The site on this TonB C-terminal domain-containing protein from Tenacibaculum piscium poses a mixed chemical problem. A helical face rich in carboxylates lies beside hydrophobic side chains and a strand with exposed backbone, and a binder must accommodate all three. Ours is a 125-residue nanobody. All structures and binding changes here come from prediction, and none from the lab.

Target: MKIIVSFAQVDEVPSFPSKQENADAFDDFNEKMTDHIDANLIYPSDATIHKLKGIVAVNFIIDINGDIKSIKASCENSAILEEESIRIITLLPKFIPGKHNGNKVNVFYSFQMDFH

Starting nanobody: QVQLQESGGGLVQAGGSLRLSCAASGRTDRIYLTGWFRQAPGKEREFVAAITRNGKRIKYVDSVKGRFTISRDNSKNTVYLEMNSLKPEDTAVYYCGAAPNISVGGVLFGGDAYWGQGTQVTVSS

Modelled complex:
């Protein structure tokens, strides 16, 4: 069984490759994640609806190599919003992996995306 | 592993002011986003205001903009909600929430969030 530690509990959180040396790693990850989503978000629509709305629960694992695995996006009534959420996550760069007890570990990250 | 304690609620006449406090203890280095939510009787809990740990991102629900101010004092691990020009529709139990991760678009806290027990705010007409 591979060890998976939550982002909130891991000793050293994963990092974006762009993290500045002096930045607080916990805040930097969350701020850069917000920036990434904001820069890449496209509100889906179709010919009969200008803007789809919904809340998507998103989670994924950053593995010991810094690669993203096990992306899940769940939205009660919209597979389209799930797909857009997954697309945004697939555009993330390779991370510097997190560490727990001195060892690289898989890190679980989750958040909610509100298409409003 | 994070405990949140709200204080500052009470009974106030319309037009009055209250200041809510949310003091965090425990693993506070794992809080990124802190916010206030409220729940009136018979209604769903609704977002009120949120602030990031470094204070650079602040968000309010439209109905409180210009009347409520969220702020933080990191030396005390405390987030404040200054509520002015209070209206009867502001009557609710106010909950402090804290999350280790982001929320995009609206402000929603997932299963990783910590919650306080709530403090009652009652605004009489």
């Amino acid at each position: 069984m591979k060890i998976i530690v939550s982002f909130a509990q891991v000793d050293e959180v994963p990092s974006f490759p762009s993290k500045q040396e002096n930045a607080d790693a916990f805040d930097d990850f969350n701020e850069k994640m917000t920036d990434h989503i904001d820069a890449n978000l496209i509100y889906p629509s179709d010919a009969t609806i200008h803007k789809l709305k919904g809340i998507v629960a998103v989670n994924f694992i950053i593995d010991i190599n810094g690669d993203i695995k096990s992306i899940k996006a769940s939205c009660e009534n919209s597979a389209i919003l799930e797909e857009e959420s997954i697309r945004i996550i697939t555009l993330l760069p390779k991370f510097i992996p997190g560490k727990h007890n001195g060892n690289k570990v898989n890190v679980f990250y989750s958040f909610q995306m509100d298409f409003h | 592993q994070v405990q949140l304690q709200e204080s500052g609620g009470g009974l106030v006449q319309a037009g009055g002011s209250l200041r809510l406090s949310c003091a965090a203890s425990g693993r506070t280095d794992r809080i990124y986003l802190t916010g206030w939510f409220r729940q009136a009787p018979g209604k769903e809990r609704e977002f009120v205001a949120a602030i990031t740990r470094n204070g650079k991102r602040i968000k309010y629900v439209d109905s409180v903009k210009g009347r409520f101010t969220i702020s933080r004092d990191n030396s005390k691990n405390t987030v404040y909600l200054e509520m002015n020009s209070l209206k009867p529709e502001d009557t609710a139990v106010y909950y402090c929430g804290a999350a280790p991760n982001i929320s995009v678009g609206g402000v929603l806290f997932g299963g990783d969030a910590y919650w306080g027990q709530g403090t009652q705010v009652t605004v009489s007409s």

Numbering runs sequentially along each chain, without an antibody scheme. Each step mutates the incumbent, the best design so far. Mutations are always in the binder, and the residues they contact are the target's.

## Step 1: V104P

V104, in CDR3, rests against the target's I37 and F111 and pairs its backbone with Q112 and D114. With V104P, the predicted association seems to deteriorate. Proline keeps the hydrophobic contacts but, having no amide hydrogen, gives up the Q112 bond. Binder I102 also loses its backbone bond to Y109, and these losses may explain the decline.

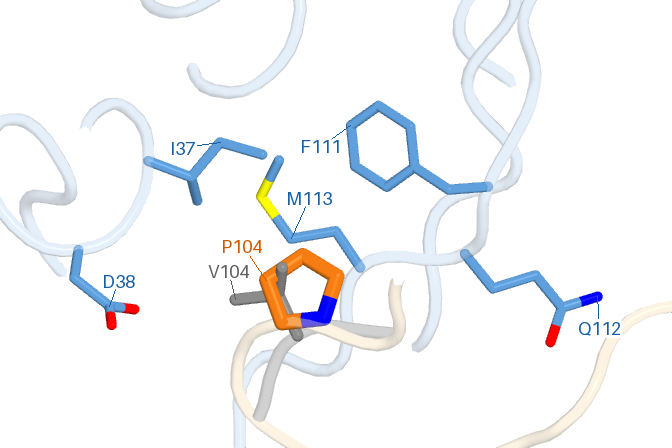
V104P near I37, F111 and Q112, with the old side chain gray, the new one orange and target residues blue. Here and below, any dashes link polar atoms that lie close in one sampled model; the description keeps to bonds found in a majority of the models.

## Step 2: I31K+Y32L+P100W

In CDR1, I31 grazes F26, while Y32 covers F26, D27, N30 and E31. In CDR3, P100 touches A8 and bonds to N30 through its backbone. In the presence of these mutations, modelled binding appears greatly diminished. Lysine finds no steady partner, and leucine covers only F26 and N30. Tryptophan reaches F7, A8 and Y109 but drops the N30 bond, and its bulk may disturb binder I102, which leaves F111.

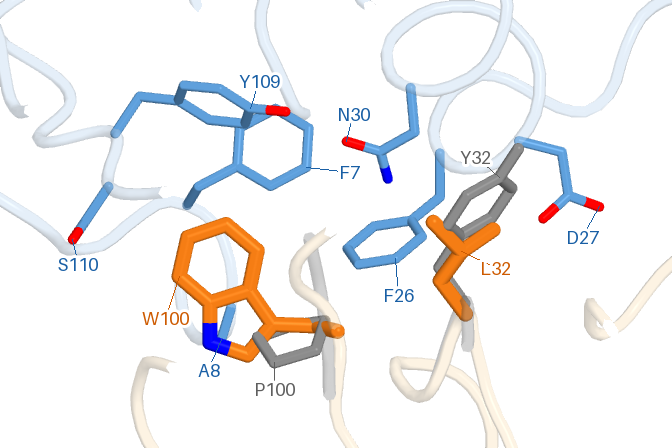
P100W and Y32L near target A8, F26, N30 and Y109.

## Step 3: G110S

G110, in CDR3, only brushes Q112. Were the binder to take on G110S, the expected result would be essentially unchanged binding. Serine remains just as peripheral, and although binder Y32 and R57 gain polar contacts with E31, the starting design stays.

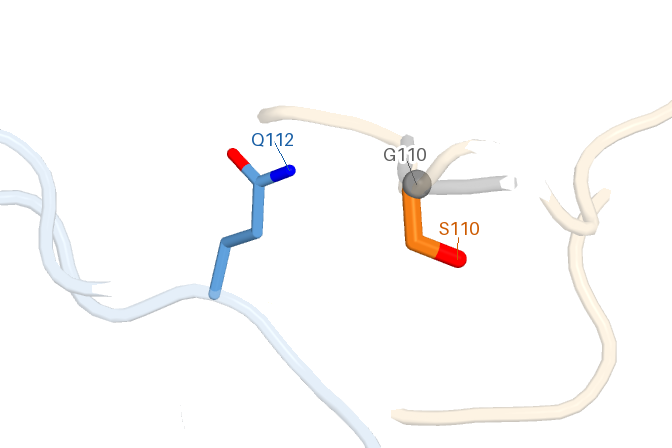
G110S beside target Q112.

## Step 4: R30H+R53G+F109L

R30, in CDR1, lies against A8 and F26 and bonds to the backbone of V10 and D11. R53, in CDR2, forms salt bridges with D24 and D27, and CDR3's F109 grazes Q112. Once these mutations are made, the binder is predicted to grip more loosely. Histidine bonds to the A8 backbone instead, glycine offers the aspartates nothing, and leucine stays marginal. Losing two arginines beside an acidic surface is the likely cost.

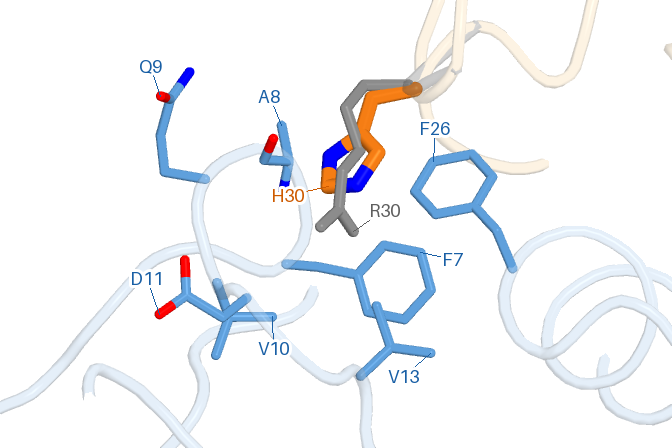
R30H near target A8, V10, D11 and F26.

## Step 5: T52S+R53H+N54S+V104P

In CDR2, T52 has no steady partner, R53 bridges D24 and D27, and N54 bonds to E31. V104 sits on I37 and F111. Should all four mutations be adopted, the target is predicted to be held more tightly, and this becomes the incumbent. Both serines skim E31, which now bonds to binder Y32 and R57. Histidine bonds to D27, and proline adds M113. Since V104P alone was unfavorable, context seems to matter, but no single mutation can take the credit.

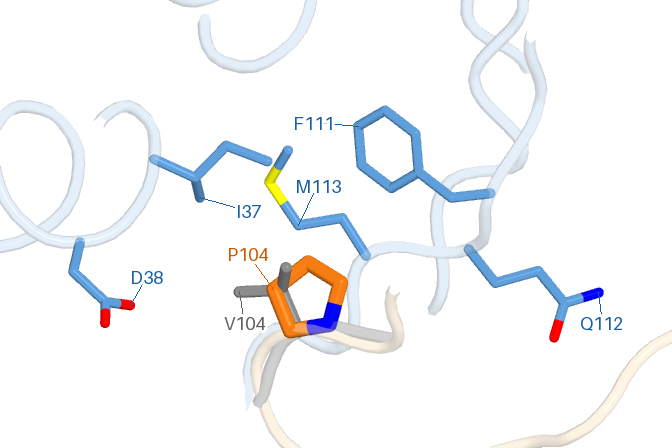
V104P near target I37, F111 and M113.

## Step 6: R57G+P104T+G106P

R57, in CDR2, pairs with E31, D35 and D38. P104 contacts I37, F111 and M113, and G106 makes a backbone bond to D114. With these mutations, the modelled association seems to deteriorate sharply. The three salt bridges vanish, threonine retains only I37 of the hydrophobic trio, and P106 loses the D114 bond. Each loss could contribute.

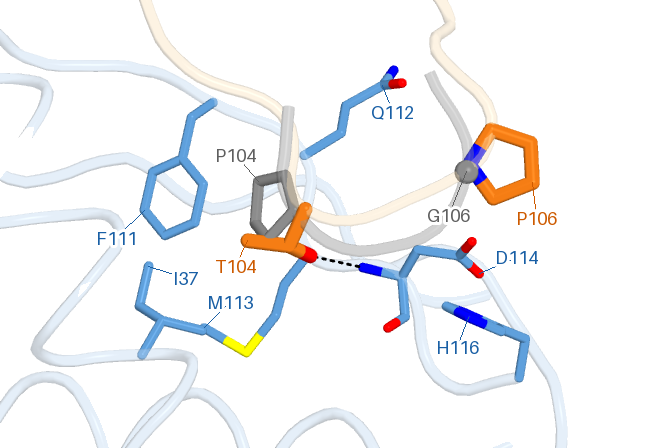
P104T and G106P near target I37, F111 and D114.

## Step 7: Y32F+H53L+I102L+D112E

Y32 bonds to E31 and H53 to D27. In CDR3, I102 nestles against N30, M33 and F111, while D112 grazes S110. In the presence of these mutations, predicted binding appears much diminished. Both hydrogen bonds go with their polar groups, though E112 finds S6. L102 contacts T34 and F111, and binder P104 leaves all its hydrophobic partners, suggesting that the loop is sensitive to side-chain shape.

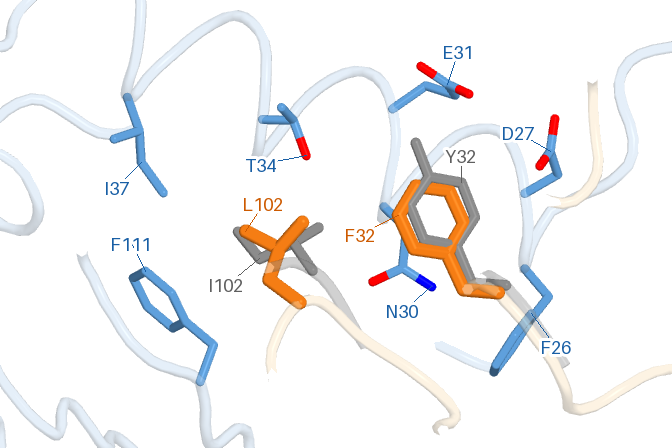
I102L and Y32F near target N30, E31, T34 and F111.

## Step 8: P100G+I102F+P104V+L108G

These CDR3 residues span the site: P100 at A8, I102 at M33 and F111, P104 at I37, F111 and M113, and L108 at I55. Were the binder to take on all four mutations, the predicted result would be a large loss of binding. The glycines surrender their packing, and phenylalanine makes only glancing contacts. Valine regains the Q112 bond but leaves F111 and M113. The loop probably no longer seats well.

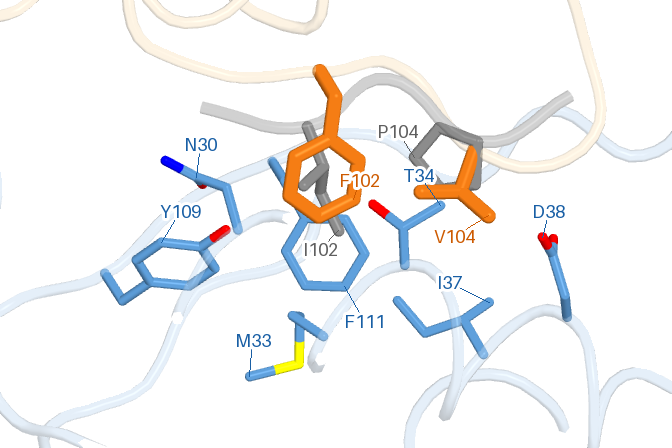
P104V and I102F near target M33, T34, I37 and F111.

## Step 9: H53R+N101S+G111P

H53 bonds to D27. In CDR3, N101 lies against Y109 and bonds to the S110 backbone, while G111 has no steady contact. Once these mutations are made, the binder is expected to grip more tightly, and all three carry forward. Arginine recovers the D24 salt bridge, and serine does the same job as asparagine. Proline stays off the target but might stiffen the loop; the three effects cannot be separated.

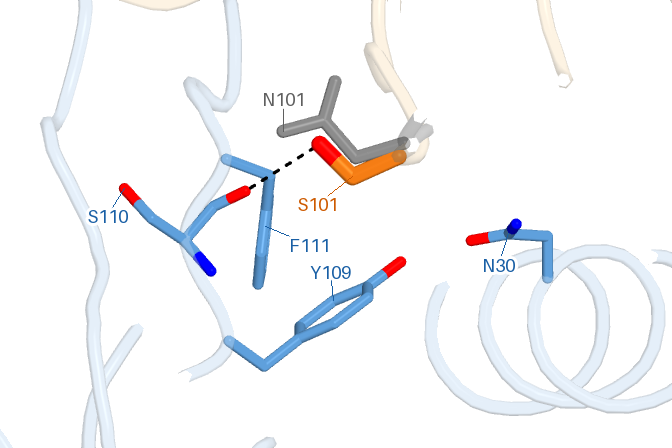
N101S beside target Y109 and S110.

## Step 10: R30K+Y32T+P100Y

R30 bonds to the backbone of V10 and D11, Y32 to E31, and P100 to N30. Should these mutations be adopted, the target is predicted to be held far more weakly. All those bonds disappear, along with binder S101's hold on the strand. Lysine keeps the charge and the A8 and F26 contacts, which suggests that arginine's multiple hydrogen-bond donors matter here.

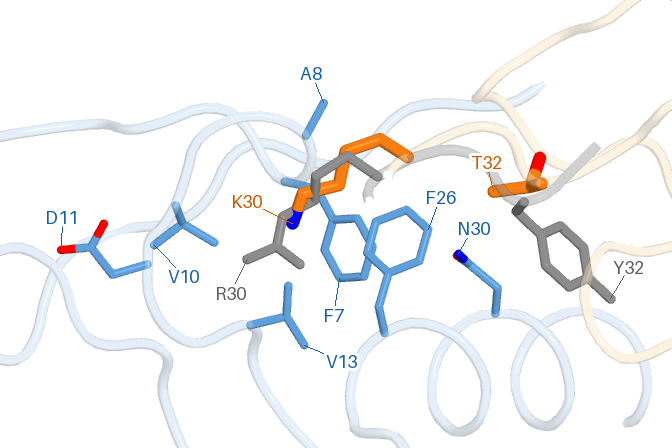
R30K and Y32T near target V10, D11, F26 and N30.

## Step 11: R30I+I102W+S103I+P104V

R30 engages the loop from A8 to D11, I102 contacts N30, M33, Y109 and F111, S103 brushes Q112, and P104 covers I37, F111 and M113. With these mutations, the computed association seems to deteriorate badly. I103 gains I55, Q112 and D114, and valine bonds to Q112, but I30 disengages and tryptophan merely grazes T34. It is probably too large for isoleucine's place.

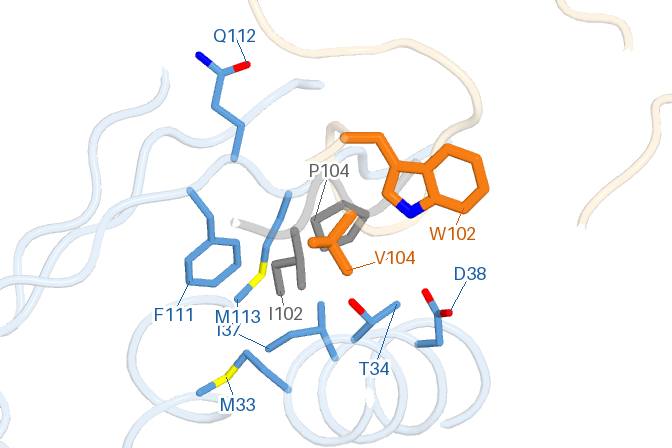
P104V and I102W near target M33, T34, I37 and F111.

## Step 12: Y32K

Y32 lies against N30 and E31, bonding to the latter. In the presence of Y32K, predicted binding appears greatly diminished. The complex is too uncertain for its contacts to be read. Still, this lone mutation suggests that positive charge cannot replace the ring, even beside acidic residues.

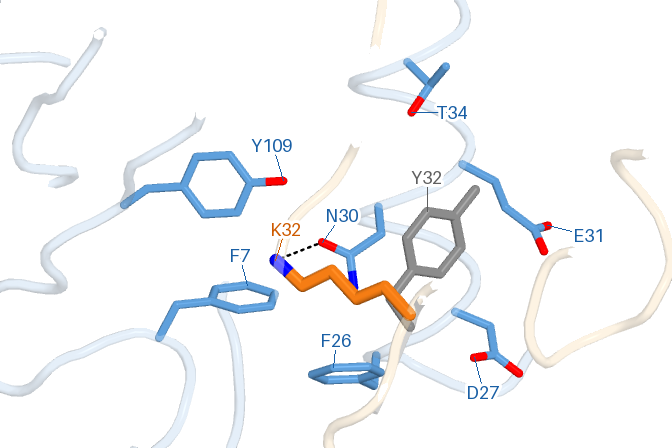
Y32K near target F26, D27, N30 and E31.

## Step 13: D29F+R53H+S54R+S101Y

D29, in CDR1, grazes F26, R53 bridges D24, S54 skims E31, and S101 holds Y109 and S110. Were the binder to take on these mutations, the expected result would be a severe loss of binding. No reliable arrangement emerges, so contacts cannot explain it. Three small residues become bulky, making crowding a possibility.

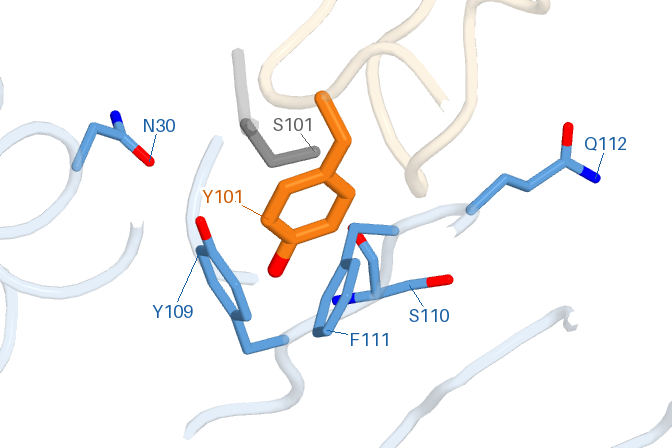
S101Y near target Y109 and S110, with the variant laid onto the earlier design's pose.

## Step 14: L108V

L108 rests against I55 and Q112. Once L108V is made, the binder is predicted to grip more tightly, giving a new incumbent. Valine keeps both contacts and adds D114, while binder G106 gains a backbone bond to H116 and Y32 regains F26. The shorter side chain may let the loop settle closer.

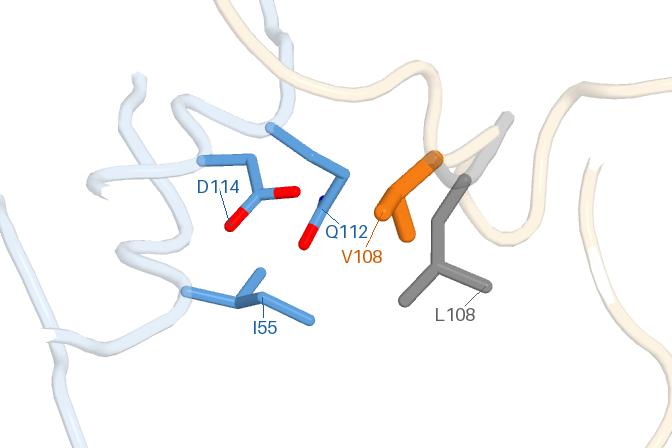
L108V beside target I55, Q112 and D114.

## Step 15: D29S+S52T+P104V+V108G

D29 and S52 lightly touch F26 and E31, respectively. P104 covers I37, F111 and M113, and V108 meets I55, Q112 and D114. Should these mutations be adopted, the target is expected to be held much more weakly. The first two change little, and V104 adds the Q112 bond. Glycine, however, loses its packing, and binder G106 releases D114 and H116, so this end of the loop probably loosens.

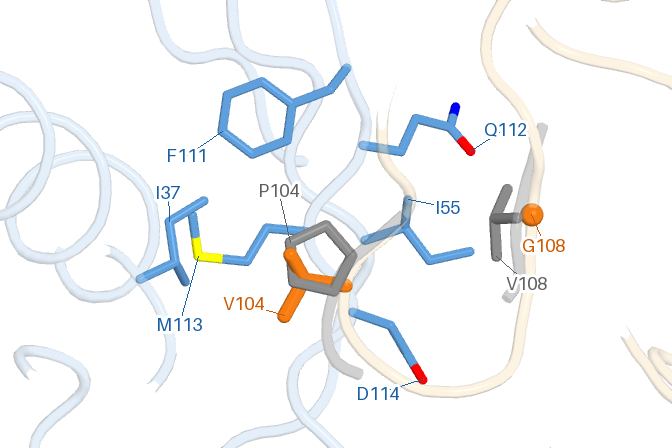
P104V and V108G near target I37, I55, F111 and D114.

## Step 16: R30Q+Y32F+P100A+F109V

R30 bonds to the backbone of A8, V10 and D11, Y32 to E31, and P100 to N30, while F109 brushes Q112. With these mutations, the predicted association seems to deteriorate steeply. Phenylalanine preserves the ring contacts, but glutamine and alanine only skim the surface, and valine has no steady partner. All those hydrogen bonds go, plausibly accounting for the drop.

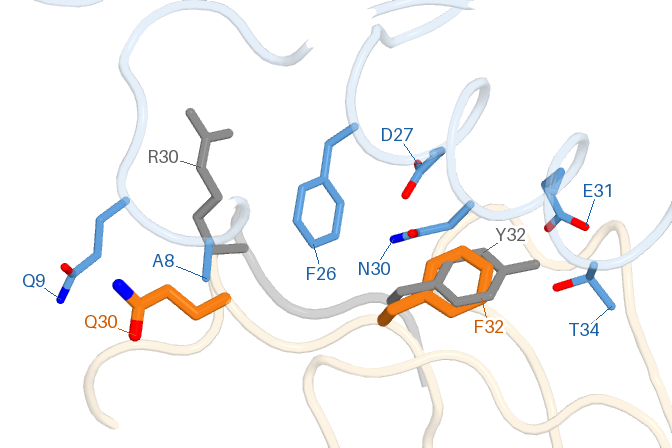
Y32F and R30Q near target A8, F26, N30 and E31.

## Step 17: R27Y+R30F+Y32D+R57D

R27, in CDR1, grazes A8, R30 holds the adjoining backbone, Y32 lies along the helix, and R57 bridges E31 and D35. In the presence of these mutations, modelled binding appears drastically diminished, with no trustworthy placement of the binder. Removing three arginines and adding two aspartates opposite an acidic face probably causes repulsion.

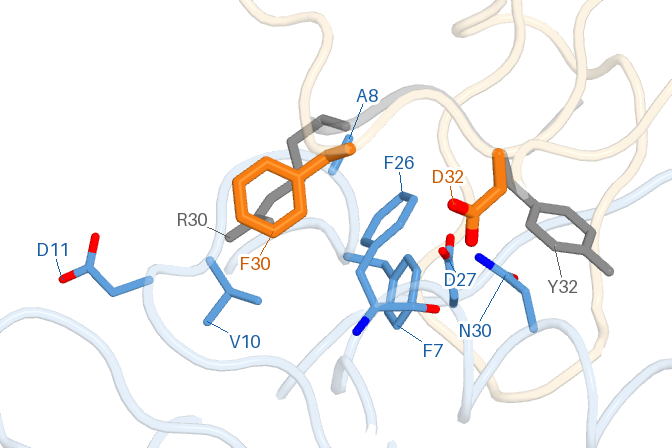
R30F and Y32D near target D11, F26 and D27, with the variant laid onto the earlier design's pose.

## Step 18: S52T+S101N+P104V+V108G

S52 skims E31, S101 holds Y109 and S110, P104 covers I37, F111 and M113, and V108 meets I55, Q112 and D114. Were the binder to take on these mutations, the predicted result would be a large loss of binding. The first three preserve their contacts, but glycine only brushes Q112, and binder G106 loses D114. As in step 15, binder V107 takes up I55, apparently without compensating.

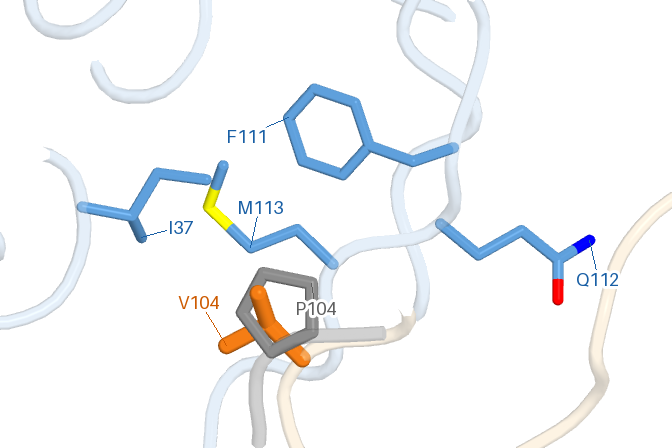
P104V near target I37, F111, Q112 and M113.

## What the target wants

The best design comes from step 14 and carries T52S+N54S+N101S+V104P+L108V+G111P. Its interface is confidently modelled, and its predicted binding is far better than the start's.

Final nanobody: QVQLQESGGGLVQAGGSLRLSCAASGRTDRIYLTGWFRQAPGKEREFVAAISRSGKRIKYVDSVKGRFTISRDNSKNTVYLEMNSLKPEDTAVYYCGAAPSISPGGVVFGPDAYWGQGTQVTVSS

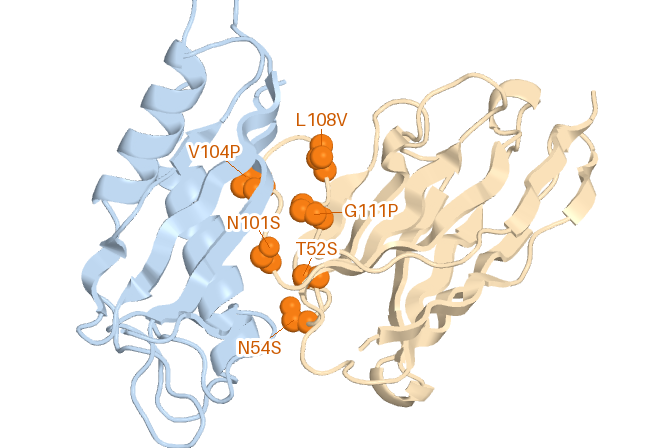
The final complex, with the target pale blue, the binder pale orange and side chains that differ from the start as orange spheres.

The predictions favor arginines at binder position 30, for the target's backbone from A8 to D11, and at 53 and 57, for the carboxylates of D24, D27, E31 and D35. They favor tyrosine at 32, with its ring against F26 and N30 and a hydrogen bond to E31.

In CDR3 they favor compact side chains: proline at 100, a small polar residue at 101, isoleucine at 102 against M33 and F111, and valine at 108 against I55. Proline at 104 suits I37, F111 and M113, though it is favored only alongside other mutations. Glycine at 106 bonds through its backbone to D114 and H116.

They disfavor lysine at 32 and, with less certainty because these came in combinations, aromatic bulk at 100 to 102, glycine at 108, and acidic residues facing the helix.